Researcher: The target is a MarR family winged helix-turn-helix transcriptional regulator from Companilactobacillus.

Target sequence: MKNIGYLAQDISILHRQYYKDTREQFDALKLNPTAACILLSVGDYPEITQNHVARLLVVDKGLATREIKKMETLGYLSKHDGSGKSKILELTENGAQVVDQIQDIRKKWWEKRFADTGLTEDSPLVASIERVVDSIVDPVEE

Starting nanobody, numbered sequentially along the chain: EVQLVESGGGVVQPGGSLRLSCVASRIKLENHYVAWYRQTPGNQRDWLATISSSGSLDYADSVKGRFTVSRDNAKNTVYLQMNSLRPEDTALYYCRDRFTLYWGQGTLVTVSS

Structure prediction before any mutation:
């Protein structure tokens, strides 16, 4: 009998298939999947800091720094010094358009997965995954 | 900085009801994951209830059937309706979304005879 540890393999399969299926579209935007997640987070959370994004996405700080610099050079975001904190990030107008395209790509991929299996967006699966992720990414104490 | 502000706490007798509010600034809560927690002195925050990004609802066993989460997109507010309150529900109540970096001040609920 398989045990719950096999979820790790299932998550890996989903991630690799997602990457494979969306690679051409993200290459056209000059983004990899990690960079796409970072840019979306900047769109979702005004004035998010570089350190905050890395924490929320569980991404290495060095990797986040490199991807953010690349997106700044591409004209998708800008960064500013914060008051004694990590740099603050903002989308550019072009970045906001790119975020819309990223959202469409990801939404269509997941809609296909759900359509092919008879699942719907209100499935307990969505809530359960979000709850597990939330337990990993805790807010900092005041 | 994005802020979620809790309100609606107060003093109520056992069996009473309160409705807590979680209001956001600078973001739209529509389609956002939002969760409610509570904390008693000396303890970690306990998860109570969630409205998922898809609108699905989930509750901890300790509050199921007594607490209800709802969302009002026009007011950019998520509510926690608390019914049949017990002294054990006395706590500081918090909300968060996925991008919450710091816990807010919370709203105090006191249930006493």
């Amino acid at each position: 009998m398989k045990n719950i540890g096999y979820l790790a393999q299932d998550i890996s399969i989903l991630h690799r298939q997602y990457y494979k299926d969306t690679r051409e579209q993200f290459d056209a935007l000059k983004l990899n999947p990690t960079a796409a997640c970072i840019l979306l987070s900047v769109g979702d959370y005004p004035e998010i800091t570089q350190n905050h994004v890395a924490r929320l996405l569980v991404v290495d700080k060095g990797l986040a720094t490199r991807e953010i610099k690349k997106m700044e050079t591409l004209g998708y975001l800008s960064k500013h010094d914060g008051s004694g904190k990590s740099k603050i990030l903002e989308l550019t107008e072009n970045g906001a358009q790119v975020v819309d395209q990223i959202q469409d790509i990801r939404k269509k991929w997941w809609e296909k997965r759900f359509a092919d299996t008879g699942l719907t967006e209100d499935s307990p699966l969505v809530a359960s995954i979000e709850r597990v992720v939330d337990s990993i990414v805790d807010p900092v104490e005041e | 900085e994005v802020q979620l502000v809790e309100s609606g706490g107060g003093v109520v007798q056992p069996g009473g009801s309160l409705r807590l509010s979680c209001v956001a600034s600078r973001i739209k809560l529509e389609n956002h994951y939002v969760a409610w927690y509570r904390q008693t002195p000396g303890n970690q925050r306990d998860w109570l209830a969630t409205i998922s990004s898809s609108g699905s609802l989930d509750y901890a066993d300790s509050v199921k059937g007594r607490f209800t989460v709802s969302r009002d997109n026009a007011k950019n507010t998520v509510y926690l309706q608390m019914n049949s309150l017990r002294p054990e529900d006395t706590a500081l109540y918090y909300c968060r979304d996925r991008f919450t970096l710091y816990w807010g001040q919370g709203t105090l609920v006191t249930v006493s005879s």

Modeller: All structures and all verdicts on binding here are computed, not measured.

Researcher: In the binder's CDR3, Arg96 forms a salt bridge with the target's Asp134, while Arg98, Leu101 and Tyr102 rest against its Val133, His52 and Val140. Is R96Q/R98A/L101G/Y102H a gain or a loss?

Modeller: A predicted loss, with no reliable pose. Removing two arginines facing an acidic surface may be costly, but the four mutations can't be separated.

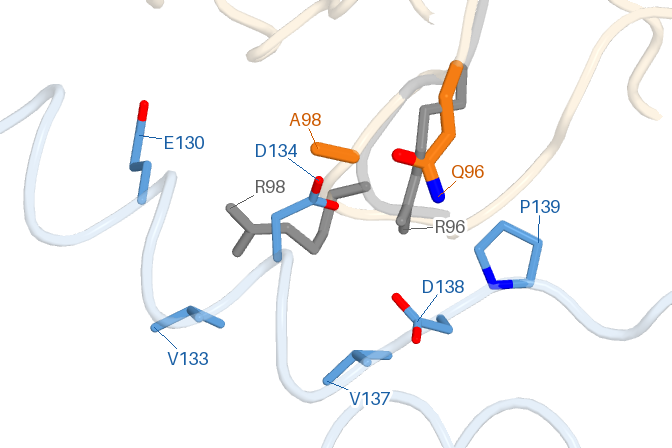
R96Q and R98A laid onto the earlier pose near target Val133 and Asp134, with old side chains gray, new ones orange and target residues blue. Throughout, dashed lines are the polar contacts of just the one model drawn; the text follows the consensus of the predictions, so the two can differ.

Researcher: Binder Ser53 in CDR2 hydrogen-bonds to target Glu130. Is S53D/R98K/L101F/Y102Q a stronger binder than the starting design?

Modeller: No, it is predicted to be weaker, and its placement is uncertain. An aspartate beside Glu130 could be repelled, though that is only one suspect.

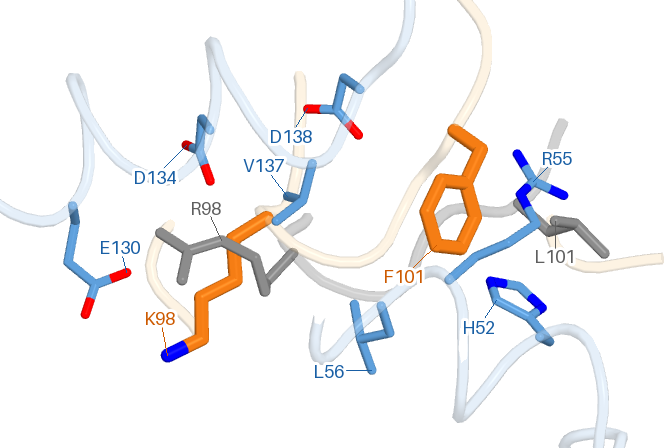
L101F and R98K with target His52, Leu56, Glu130 and Asp134.

Researcher: Binder Phe99 in CDR3 lies against target Asp44, Tyr45 and Leu56. Does F99G/Y102Q improve binding?

Modeller: Yes, predicted binding improves, and both mutations carry forward. Gly99 makes backbone hydrogen bonds to target Tyr45 and His52, and the binder's Ile27 and His32 now reach Tyr45. Gln102 only grazes the target's tail. Losing the ring may let the loop settle closer, though neither mutation is tested alone.

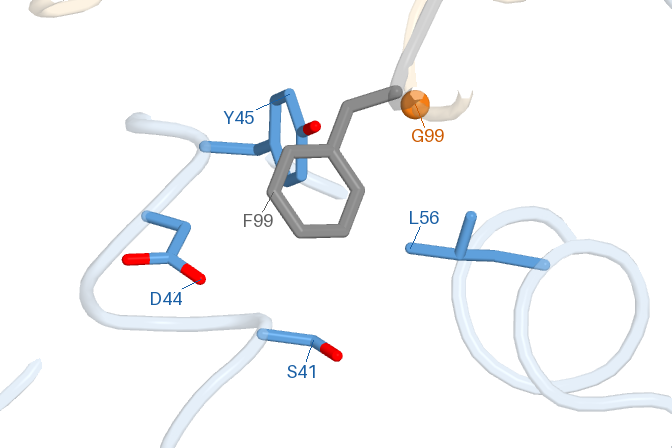
F99G with target Asp44, Tyr45 and Leu56.

Researcher: Binder Tyr33 in CDR1 contacts target Glu130, Arg131 and Asp134, hydrogen-bonding to the last. Does Y33T strengthen or weaken the complex?

Modeller: It greatly strengthens the modelled complex and is kept. Thr33 touches only Glu130, but the binder's His32, Thr50 and Ser56 gain contacts with target Asp44, Ala127 and Val126. The smaller side chain probably allows a better fit against the target helix.

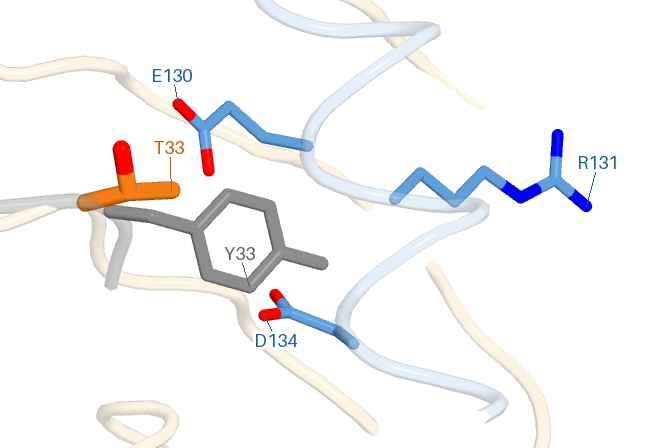
Y33T with target Glu130, Arg131 and Asp134.

Researcher: Binder Asp58 in CDR2 now hydrogen-bonds to target Ser128, Arg96 bonds to the target backbone, and Arg98 pairs with target Glu130 and Asp134. Would you expect D58N/R96S/R98L/G99A to bind less well than the best design so far?

Modeller: Yes, far weaker binding is expected, and no dependable pose emerges. Leucine cannot replace Arg98's salt bridges, which is one plausible cause among several.

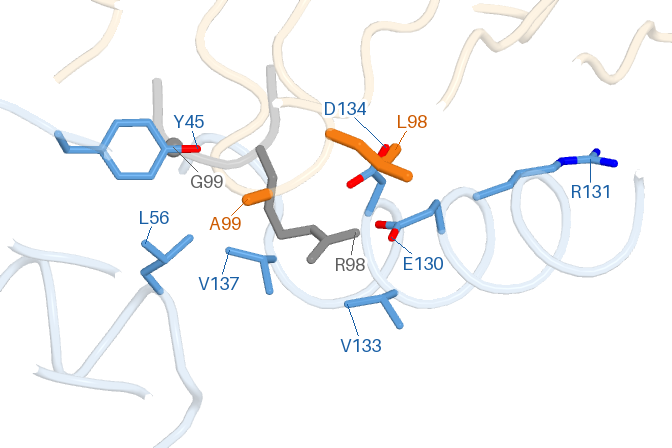
R98L and G99A laid onto the earlier pose, with target Tyr45, Glu130 and Asp134.

Researcher: Take just D58N/G99F, at the binder positions that bond to target Ser128, Tyr45 and His52. Gain or loss?

Modeller: A large predicted loss, again without a trustworthy pose. Both arginines remain, so crowding at 99 or the lost charge at 58 may be enough.

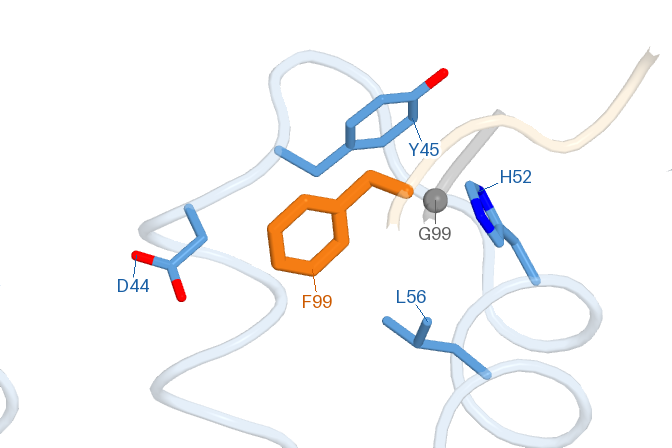
G99F with target Asp44, Tyr45, His52 and Leu56.

Researcher: Binder Arg26 in CDR1 forms a salt bridge with target Glu47. Is R26F/G99L stronger than the best design so far?

Modeller: No, it is predicted to be much weaker and cannot be placed reliably. It removes that charge pair and puts bulk where glycine's backbone meets the target, and either could matter.

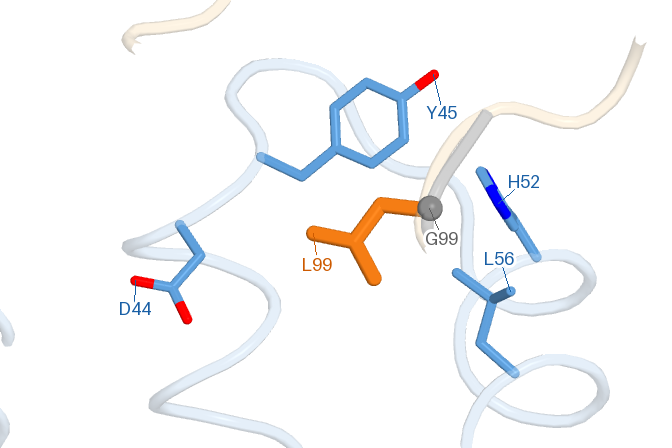
G99L with target Asp44, Tyr45, His52 and Leu56.

Researcher: Binder Ser52, Leu57 and Thr100 only brush the target, near its Val126, Pro124 and Pro139 respectively, while Asp58 bonds to its Ser128. Does S52A/L57F/D58E/T100I improve binding?

Modeller: Yes, computed binding improves, and all four carry forward. Glu58 keeps the hydrogen bond and also presses against Ser128, while the other three remain peripheral. Binder Thr33 gains a hydrogen bond to target Glu130. Glutamate's longer reach may help, but the credit can't be assigned.

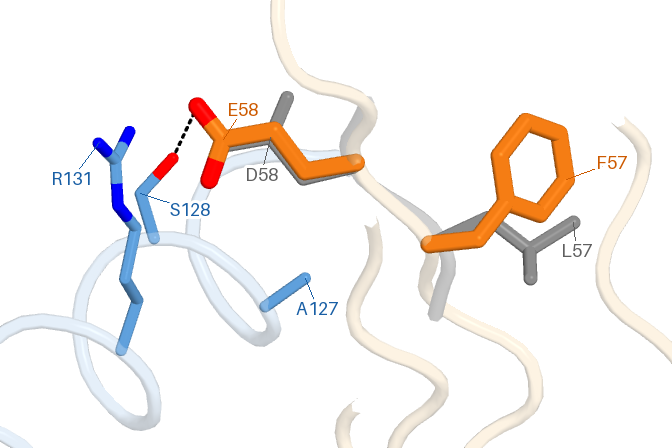
D58E and L57F with target Ala127, Ser128 and Arg131.

Researcher: Binder Ser54 in CDR2 sits against target Glu121 and hydrogen-bonds to its backbone. Does S54N strengthen or weaken the complex?

Modeller: It weakens it sharply in the prediction. Asn54 leaves Glu121 for target Val126, and binder His32 loses its hydrogen bond to target Tyr45. Serine's short hydroxyl seems to fit where a longer amide does not.

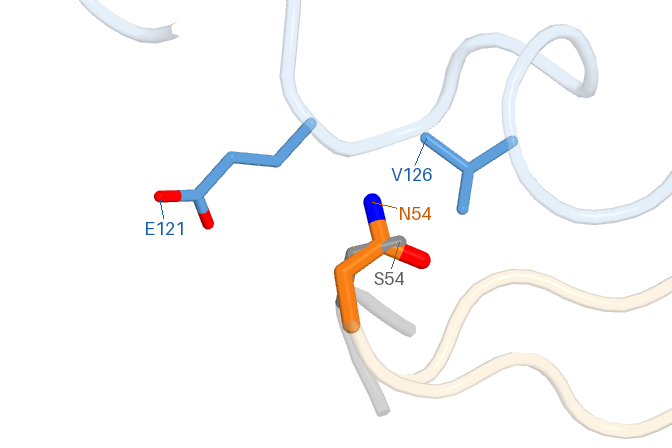
S54N with target Glu121 and Val126.

Researcher: Binder Ser56 bonds to the backbone of target Ser123 and Ala127, and Ile100 skims target Tyr45. Would you expect S54G/S56D/R98K/I100W to bind less well?

Modeller: Yes, much weaker binding is expected. Asp56 bonds to the target backbone from Leu125 to Ala127, and Trp100 leans on Tyr45. However, Gly54 loses the Glu121 bond, and Lys98 pairs with Glu130 but no longer Asp134. Those losses probably outweigh the new contacts.

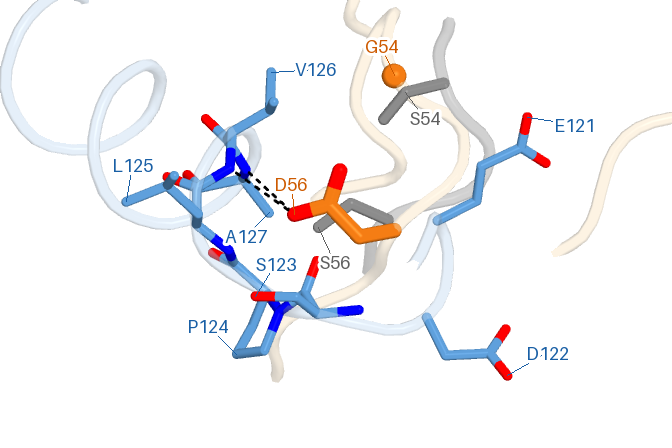
S56D and S54G with the target stretch from Glu121 to Ala127.

Researcher: Binder Glu58 touches and hydrogen-bonds to target Ser128. Is E58K a gain or a loss?

Modeller: A predicted loss. Lys58 hardly reaches Ser128, and the binder's Thr33 and Arg98 each lose a hydrogen bond to target Glu130. A positive charge may also be unwelcome near target Arg131.

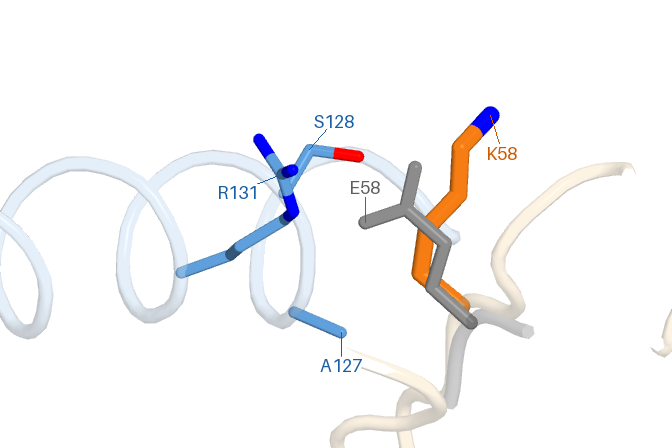
E58K with target Ala127, Ser128 and Arg131.

Researcher: Return to binder Ser54 and its bond to target Glu121. Is S54D stronger than the best design so far?

Modeller: No, it is predicted to be far weaker. Like asparagine, aspartate shifts to target Val126 and gives up that bond. Since the neutral amide also fares badly, size and hydrogen-bond geometry probably matter more than charge alone.

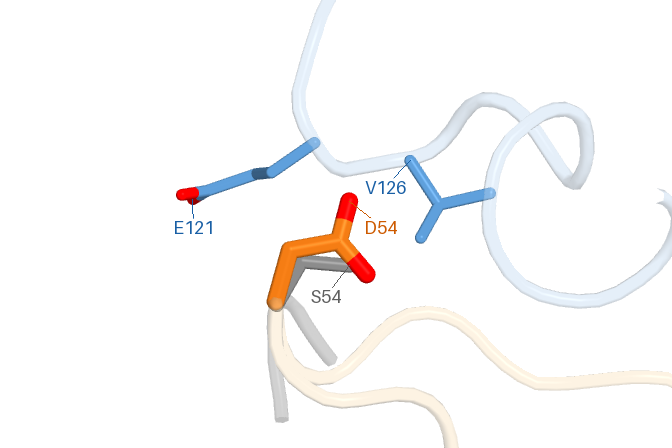
S54D with target Glu121 and Val126.

Researcher: Binder Ile27 lightly touches target Asp44 and Pro46, and Leu101 rests on target His52. Does I27R/S54N/R98K/L101F improve binding?

Modeller: No, predicted binding declines steeply, with no credible pose. S54N is already damaging alone, so this says little about the other three.

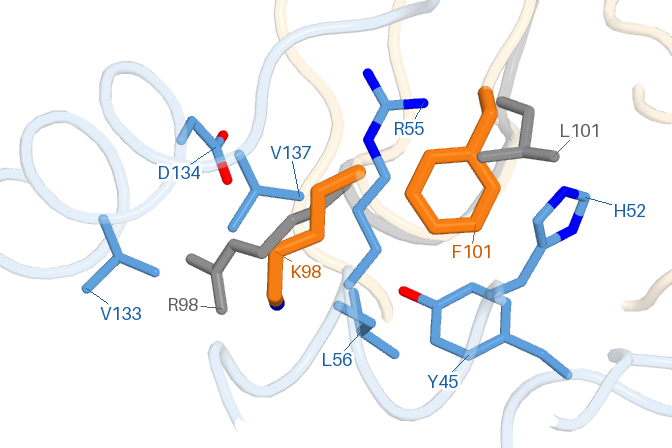
R98K and L101F with target His52, Leu56, Val133 and Asp134.

Researcher: Binder Thr33 bonds to target Glu130, and Gly99 to target Tyr45 and His52. Does T33Y/G99F strengthen or weaken the complex?

Modeller: It greatly weakens the modelled complex. Tyr33 touches Glu130 without the hydrogen bond. Phe99 lies against Tyr45 and Leu56 and keeps the His52 bond, but loses the one to Tyr45. The restored rings may keep the binder from seating as well.

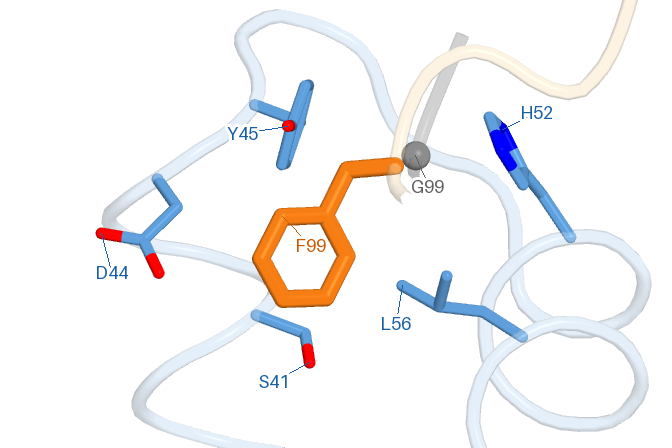
G99F with target Asp44, Tyr45, His52 and Leu56.

Researcher: Binder Ile100 in CDR3 makes only glancing contact with target Tyr45. Would you expect I100A to bind less well?

Modeller: No, comparable binding is expected, and the best design so far stays unchanged. Ala100 has no stable target contact, while binder Val2 and Ile27 pick up Tyr45. Isoleucine apparently contributes little here.

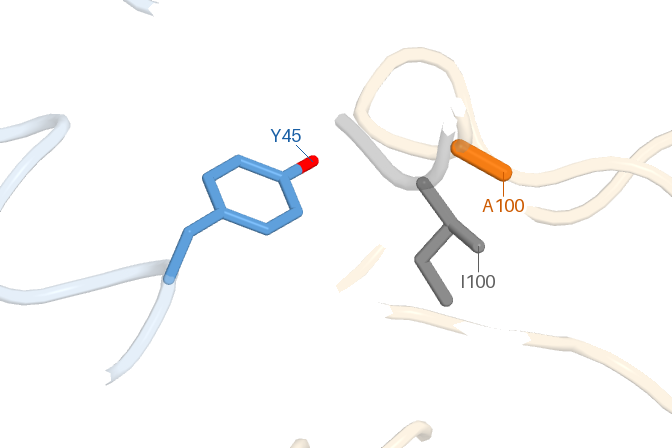
I100A with target Tyr45.

Researcher: Which design is best overall?

Modeller: The one carrying Y33T/S52A/L57F/D58E/F99G/T100I/Y102Q. It is predicted to bind far better than the start, with a confidently modelled interface.

Its sequence: EVQLVESGGGVVQPGGSLRLSCVASRIKLENHTVAWYRQTPGNQRDWLATIASSGSFEYADSVKGRFTVSRDNAKNTVYLQMNSLRPEDTALYYCRDRGILQWGQGTLVTVSS

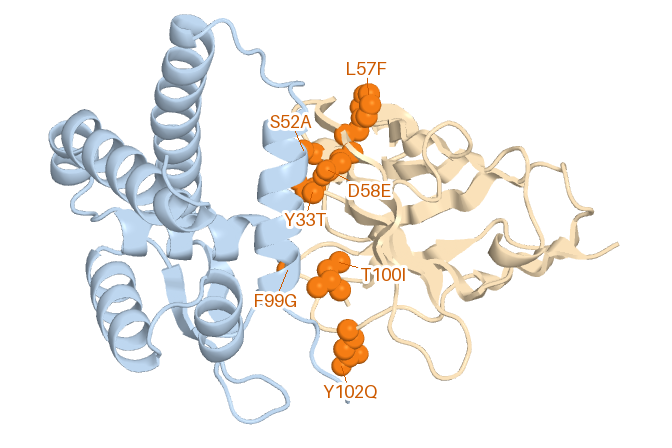
The final complex, with the target pale blue, the binder pale orange and side chains that differ from the start as orange spheres.

Researcher: What does this target want from a binder?

Modeller: The predictions favor small side chains and well-placed hydrogen bonds. The clearest cases are binder Thr33 against target Glu130 and binder Ser54 at the backbone of target Glu121, both supported by single mutations. At 58 they prefer glutamate to lysine, for the bond to target Ser128.

They also favor Arg98, which bridges target Glu130 and Asp134, and Gly99, whose backbone meets target Tyr45 and His52, although these positions only change alongside others. The binder's Arg26, His32 and Ser56 add contacts with target Glu47, Tyr45 and Ala127 respectively. Position 100 accepts isoleucine or alanine.

The predictions argue against tyrosine at 33, asparagine or aspartate at 54, lysine at 58 and, less certainly, bulk at 99 or replacing Arg98.